# A minibinder against a bacterial lipoyl-binding domain

A phenylalanine stands out from a strand at the centre of this site, with acidic side chains, an isoleucine-bearing loop and a short helical stretch nearby. The target is a bacterial lipoyl-binding domain-containing protein, and the design is a 92-residue minibinder.

Target sequence: MGEFLEAAFEKFIFKVKVGYLYSREEFWADIQGSVATVGLTDFLQKSRGDVAFLETVEPGLEVKRGDEIGKIETIKATFGIMAPVSGKVVEVNPEMDASPYLINHDPYGGGWIYRIQLIDPEADKGQLLQASQYFELMKNKIAQEAKKLYG

Starting binder: RSVLDRLFEEVPKSDRRSNQYLRNIRYGLDRVRFTAPPEMIEEIRAEVEELIERVLAAHPDLAEALFELLREARELFEEAKARGELRRALEQ

Here is the predicted structure of the unmutated complex.
Amino acid sequence: MGEFLEAAFEKFIFKVKVGYLYSREEFWADIQGSVATVGLTDFLQKSRGDVAFLETVEPGLEVKRGDEIGKIETIKATFGIMAPVSGKVVEVNPEMDASPYLINHDPYGGGWIYRIQLIDPEADKGQLLQASQYFELMKNKIAQEAKKLYG
Amino acid sequence: RSVLDRLFEEVPKSDRRSNQYLRNIRYGLDRVRFTAPPEMIEEIRAEVEELIERVLAAHPDLAEALFELLREARELFEEAKARGELRRALEQ
């Protein structure tokens, strides 16, 4: 059951999955008990373009919220994957070596990148935005781009 | 056996970057063949051609196969563009 908040700009529709949590760096976390699944938001992947190369860290690495835990290369840019939570990486999506385009085509589903065993899930939840809060942040970014375009 | 299959055999498996570029090229061409709407063809073309260039830069010894791939890709892009134009004309 995938409910989404949606906003449009020009020919694009940007979705935010209800029930996920969000960092200000625009990465999502789906926290189930003490394990977070993480990936890029729809807005971030559309803004940056299709993945040309994905560099990930290995399972076993301990990470802190805000750490760079990978890199994505697109035709337009190279940017870091910023951890939205703190813990130990326990899985990298096995589809990413062969099918990194899932980040673009299914950012909230098959495009997940890491699973992280959390140190303190409640602390992480306290630092993350709810879907509606991130949606407002995203709409503000869209409005800023529209203002630049139209004056 | 396709040109892409030959390229996958020739590029070392240890070169993860070039292998991912080849997979993305395959994905882009499959989208053009089967699912991409006509308005996306030029964006996919630009991406596929850039990725071919990047593989060529890393593996200049594979230039003959990469130029063959580029030629095949360009033919596919033109076929997809023509299908889109025909579909629009028939919908008039």

The binder's second helix runs across target A52 and F53 and reaches D97, Y101 and H105, while its third helix lies against target I75. All structures and outcomes here are computed, and none is confirmed by experiment. Each variant makes one replacement in the parent, meaning the best design so far.

## 1. R17->W

The binder takes R17->W, and the predicted outcome is a large decline in binding. In the parent, R17 on helix 2 lies against target F53 and forms a salt bridge with target E73. Tryptophan cannot supply that charge, though the variant has no reliable pose to show what goes wrong. R17 stays.

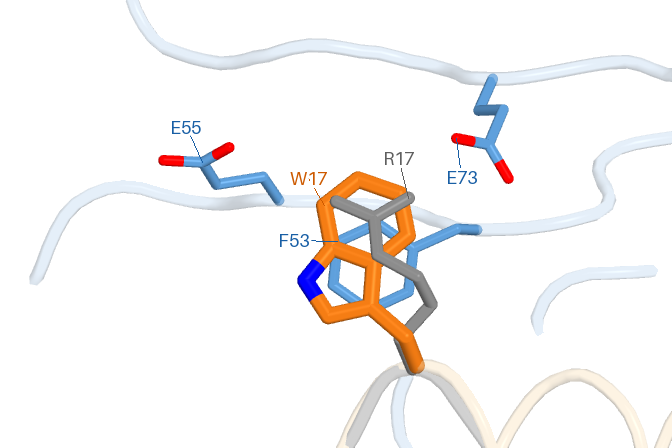
R17->W laid onto the parent's pose, with the old side chain gray, the new one orange and target F53, E55 and E73 blue. Each close-up shows one of several predicted models, with close polar atoms joined by dashes; the text follows the consensus of the predictions, so the two can differ.

## 2. R17->M

Against the target, the R17->M form is predicted to perform far worse than the parent. Methionine is long and flexible like arginine, yet again no dependable pose emerges. Reach alone seems insufficient without a charge for target E73.

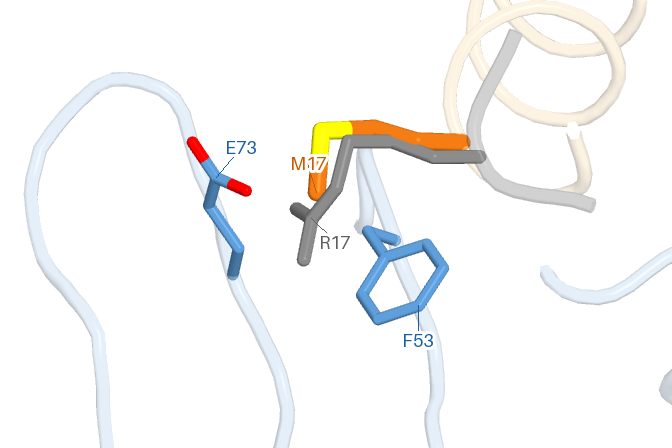
R17->M beside target F53 and E73.

## 3. N24->M

For the N24->M variant, the computed affinity improves. N24, on helix 2, hydrogen-bonds to the backbone of target V51 and A52; methionine instead nestles against target A52, P100 and Y101. Binder Q20 also gains a hydrogen bond to the backbone of target M96. Covering this largely nonpolar patch is probably worth more than the bonds given up. This becomes the parent.

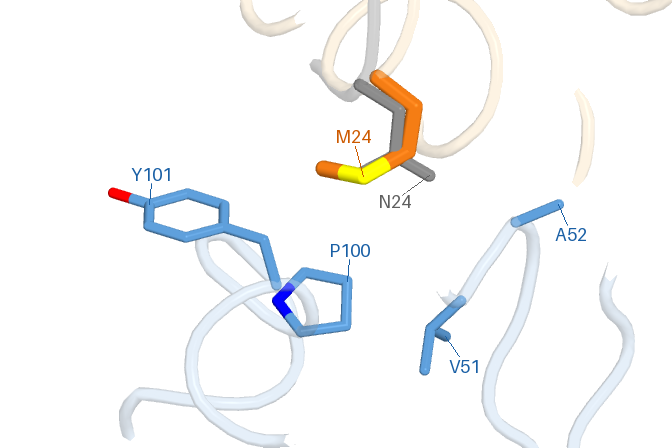
N24->M among target V51, A52, P100 and Y101.

## 4. Y27->L

For this binder, Y27->L greatly hinders predicted binding. Y27, further along helix 2, rests on target Y101, and leucine touches both Y101 and H105. However, binder M24 loses target P100, and binder Q20 loses its bond to target M96. The aromatic ring may help seat the whole helix, and Y27 remains.

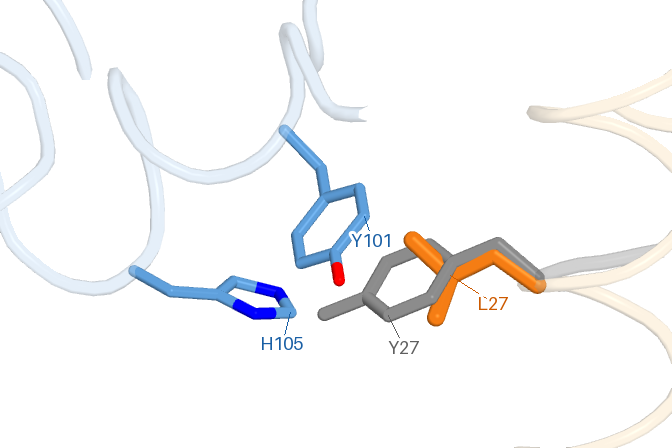
Y27->L beside target Y101 and H105.

## 5. R31->N

The R31->N variant's modelled affinity appears lower than the parent's. R31 on helix 2 forms a salt bridge with target D50, whereas the short, neutral asparagine finds no lasting partner. Binder E43 also comes close to that aspartate, and binder Q20 loses its bond to target M96. Trading attraction for repulsion plausibly explains the decline, and R31 is kept.

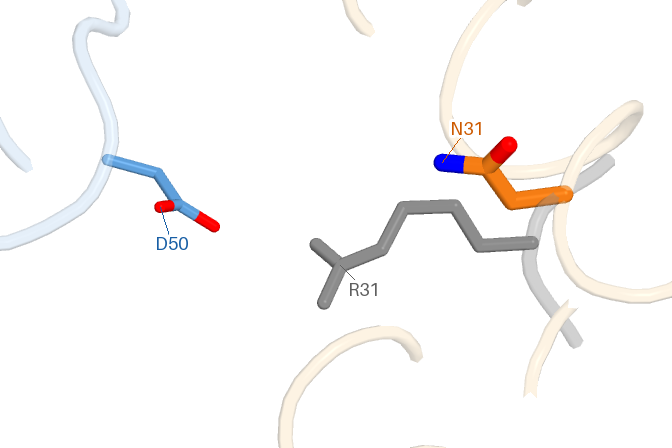
R31->N near target D50.

## 6. E47->N

The next replacement is E47->N, and the predicted result is better binding. E47 on helix 3 touches target I75 but puts a negative charge near target D50. Asparagine keeps the contact and presumably relieves the repulsion, while binder M24 picks up target V51. This variant is the new parent.

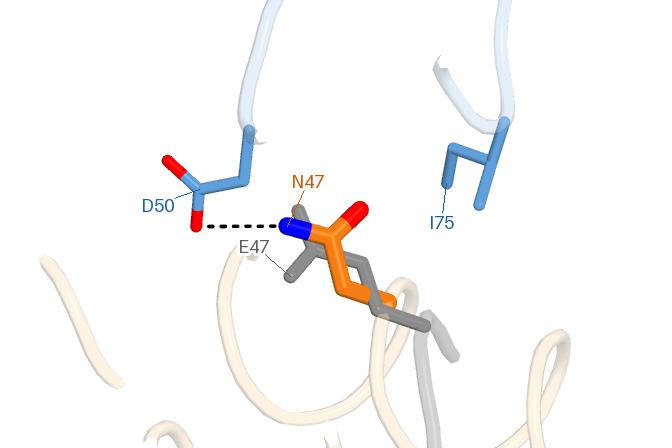
E47->N with target D50 and I75.

## 7. L51->Y

The L51->Y form fares far worse than the parent in the prediction. L51 on helix 3 makes a nonpolar contact with target I75, and with tyrosine the binder cannot be placed with confidence. The larger, rigid ring may not fit here. Leucine stays.

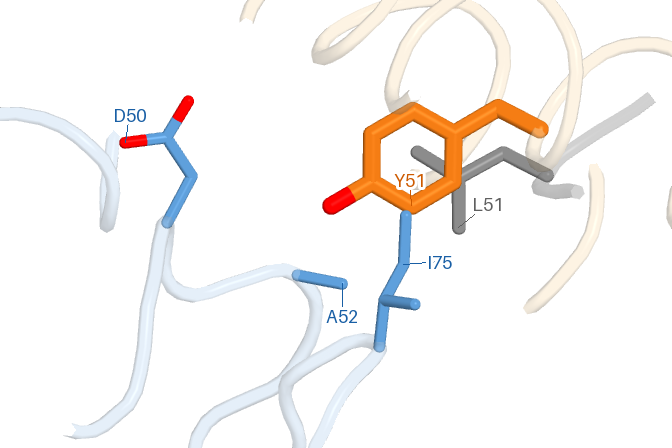
L51->Y near target D50, A52 and I75.

## 8. Y21->H

With Y21->H, the expected affinity improves. Y21 on helix 2 touches target A52 and E73 and hydrogen-bonds to the latter; histidine stays against A52 and bonds to its backbone instead. Binder R16 gains a bond to the backbone of target L54, and binder M24 and Y27 reach target D50 and H105, respectively.

In exchange, binder R23 loses its bond to the backbone of target D97, and binder R54 its salt bridge with target E73. The smaller ring may let helix 2 settle more snugly. H21 is carried forward.

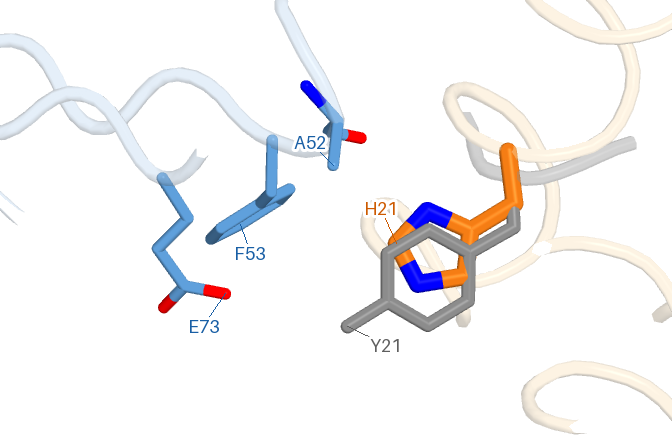
Y21->H beside target A52, F53 and E73.

## 9. H21->I

H21->I is predicted to hinder binding severely. Isoleucine cannot reproduce histidine's hydrogen bond to the backbone of target A52 and only grazes that residue. Binder R23 and R54 recover polar contacts, but binder R16, M24 and E39 lose their packing against target F53, D50 and K11, respectively. A compact polar ring seems better suited to this exposed backbone, and H21 stays.

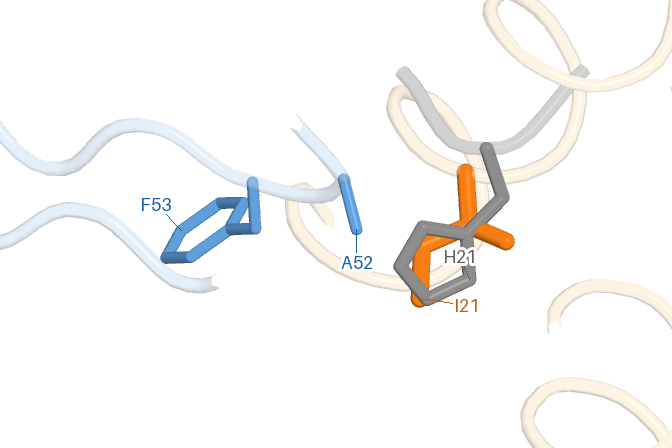
H21->I beside target A52 and F53.

## 10. E50->A

The E50->A variant's computed affinity seems about the same as the parent's. Both glutamate and alanine touch target I75 from helix 3, and binder R54 now touches it too. The carboxylate apparently contributes little, and the parent is retained.

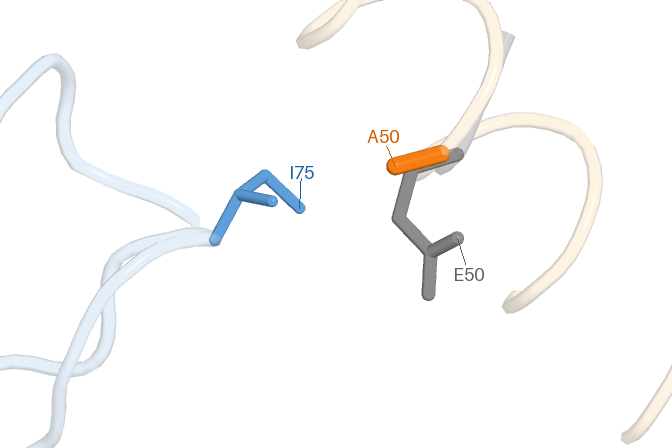
E50->A next to target I75.

## 11. E39->W

The binder takes E39->W, with essentially no change in predicted binding. E39 on helix 3 leans on target K11, and tryptophan adds target F12. That extra contact brings no evident benefit, perhaps because it lies at the rim of the site. The replacement is not kept.

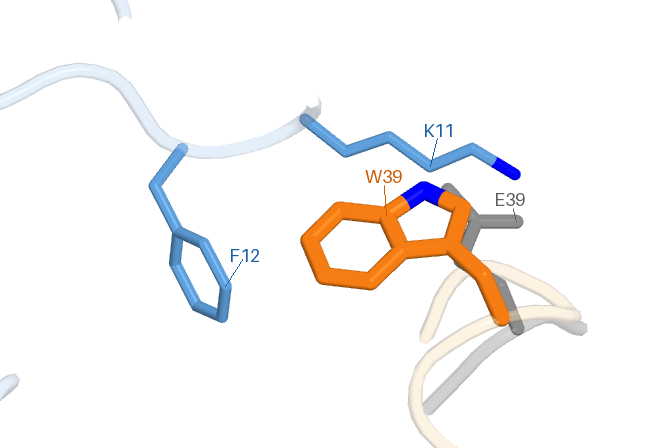
E39->W with target K11 and F12.

## 12. E50->Q

The E50->Q form is modelled as on a par with the parent. Glutamine drops the charge and preserves the contact with target I75. Together with the alanine result, this suggests a tolerant position. The parent is unchanged.

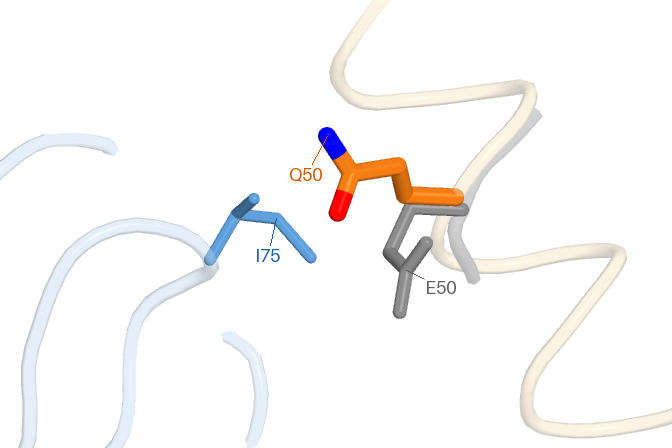
E50->Q next to target I75.

## 13. R17->Y

For R17->Y, the predicted affinity declines sharply. Tyrosine still lies against target F53, but the salt bridge to target E73 is gone. All three neutral replacements of R17 do badly, which points to its charge as the missing ingredient. Arginine stays.

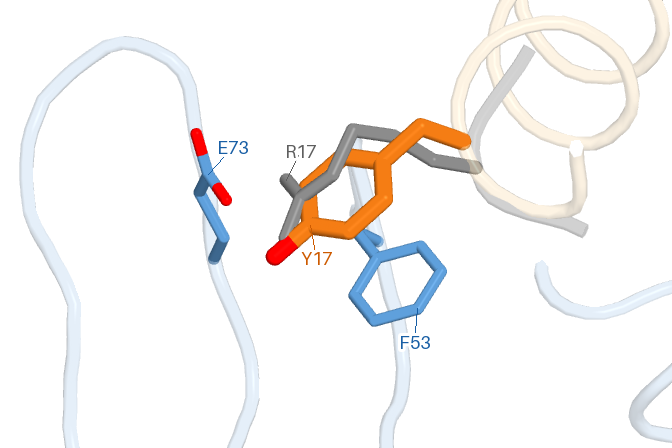
R17->Y beside target F53 and E73.

## 14. Y27->I

Y27->I strongly hinders modelled binding. The parent's tyrosine now spans target Y101 and H105, while the isoleucine variant yields no trustworthy pose. As with leucine, a branched aliphatic group is probably a poor substitute for a broad ring against these aromatic residues. Y27 is retained.

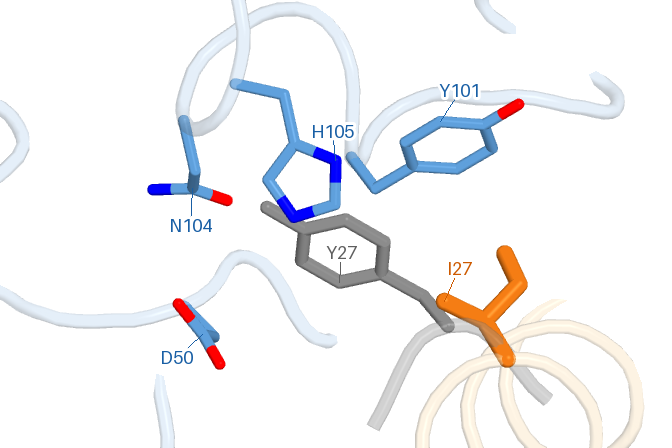
Y27->I among target D50, Y101, N104 and H105.

## 15. R31->L

The R31->L variant's predicted affinity looks far lower than the parent's. Leucine cannot pair with target D50 as arginine does, and the binder's placement becomes uncertain. Losing the salt bridge fits both replacements here, although the contacts do not explain why leucine costs more than asparagine. R31 stays.

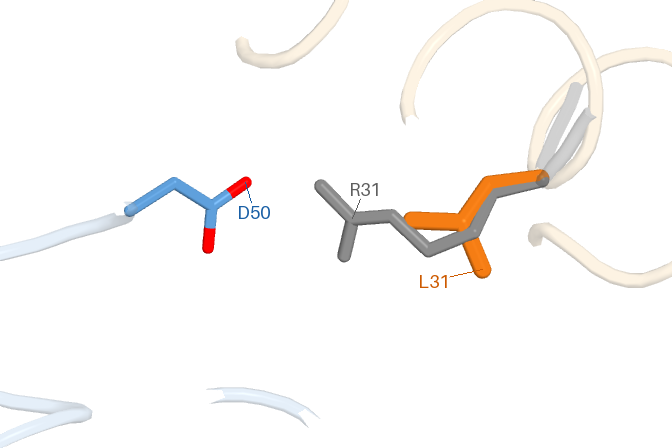
R31->L laid onto the parent's pose, near target D50.

## 16. R23->S

The replacement R23->S brings an improvement in predicted binding. R23 on helix 2 rests against target A98 and hydrogen-bonds to its backbone; serine keeps only the bond. The contacts do not account for the gain, though a short side chain may make the same bond with less loss of flexibility. This becomes the parent.

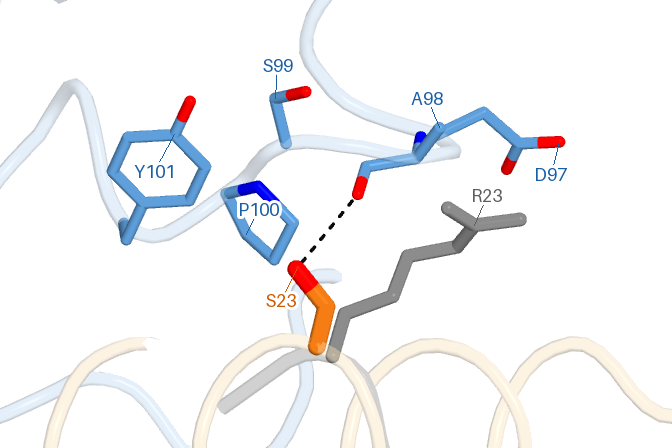
R23->S along target D97, A98, S99, P100 and Y101.

## 17. Y27->N

The Y27->N form is expected to perform far worse than the parent. Tyrosine now contacts target D50, Y101, N104 and H105, whereas asparagine only touches Y101 and hydrogen-bonds to H105. Binder Q20 also loses a bond to the backbone of target D97, and binder M24 and E39 lose target D50 and K11, respectively. A small amide apparently cannot replace the ring's surface, so tyrosine stays.

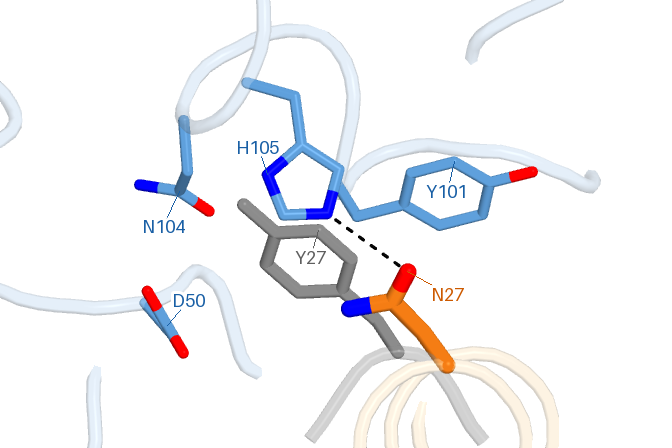
Y27->N among target D50, Y101, N104 and H105.

## 18. L51->F

For the L51->F variant, the computed affinity declines. Leucine and phenylalanine both sit against target A52 and I75, so the contacts offer no explanation. Given the tyrosine result, an aromatic ring may simply be too bulky for this space. L51 is kept.

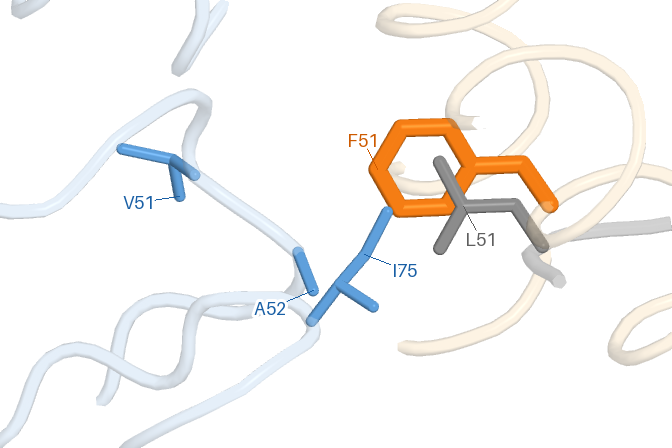
L51->F near target V51, A52 and I75.

## What this target wants

The best design carries Y21->H/R23->S/N24->M/E47->N. It is predicted to bind far better than the start, and its interface is modelled with confidence.

Final binder: RSVLDRLFEEVPKSDRRSNQHLSMIRYGLDRVRFTAPPEMIEEIRANVEELIERVLAAHPDLAEALFELLREARELFEEAKARGELRRALEQ

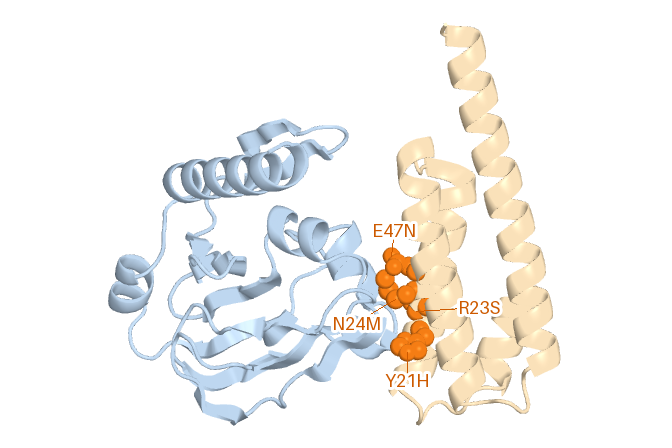
The final complex, with the target pale blue, the binder pale orange and the side chains that differ from the start as orange spheres.

The predictions favor an interface carried by binder helix 2, with positive charge facing the target's acids: R17 for target E73 and R31 for target D50. Binder R16 pairs with target D97, and both R16 and Q20 contact target F53 and the backbone of L54, though neither position is varied here.

Between the arginines, the models prefer histidine at binder position 21 and serine at 23, each bonding to target backbone. They favor methionine at 24 against target P100 and Y101, and tyrosine at 27 across target Y101 and H105.

On helix 3, leucine at 51 and neutral asparagine at 47 suit the surface around target I75, while binder positions 39 and 50 tolerate the replacements tried. The predictions argue against neutral residues at binder 17 or 31, isoleucine at 21, loss of the ring at 27, aromatic bulk at 51, and an acid at 47 facing target D50.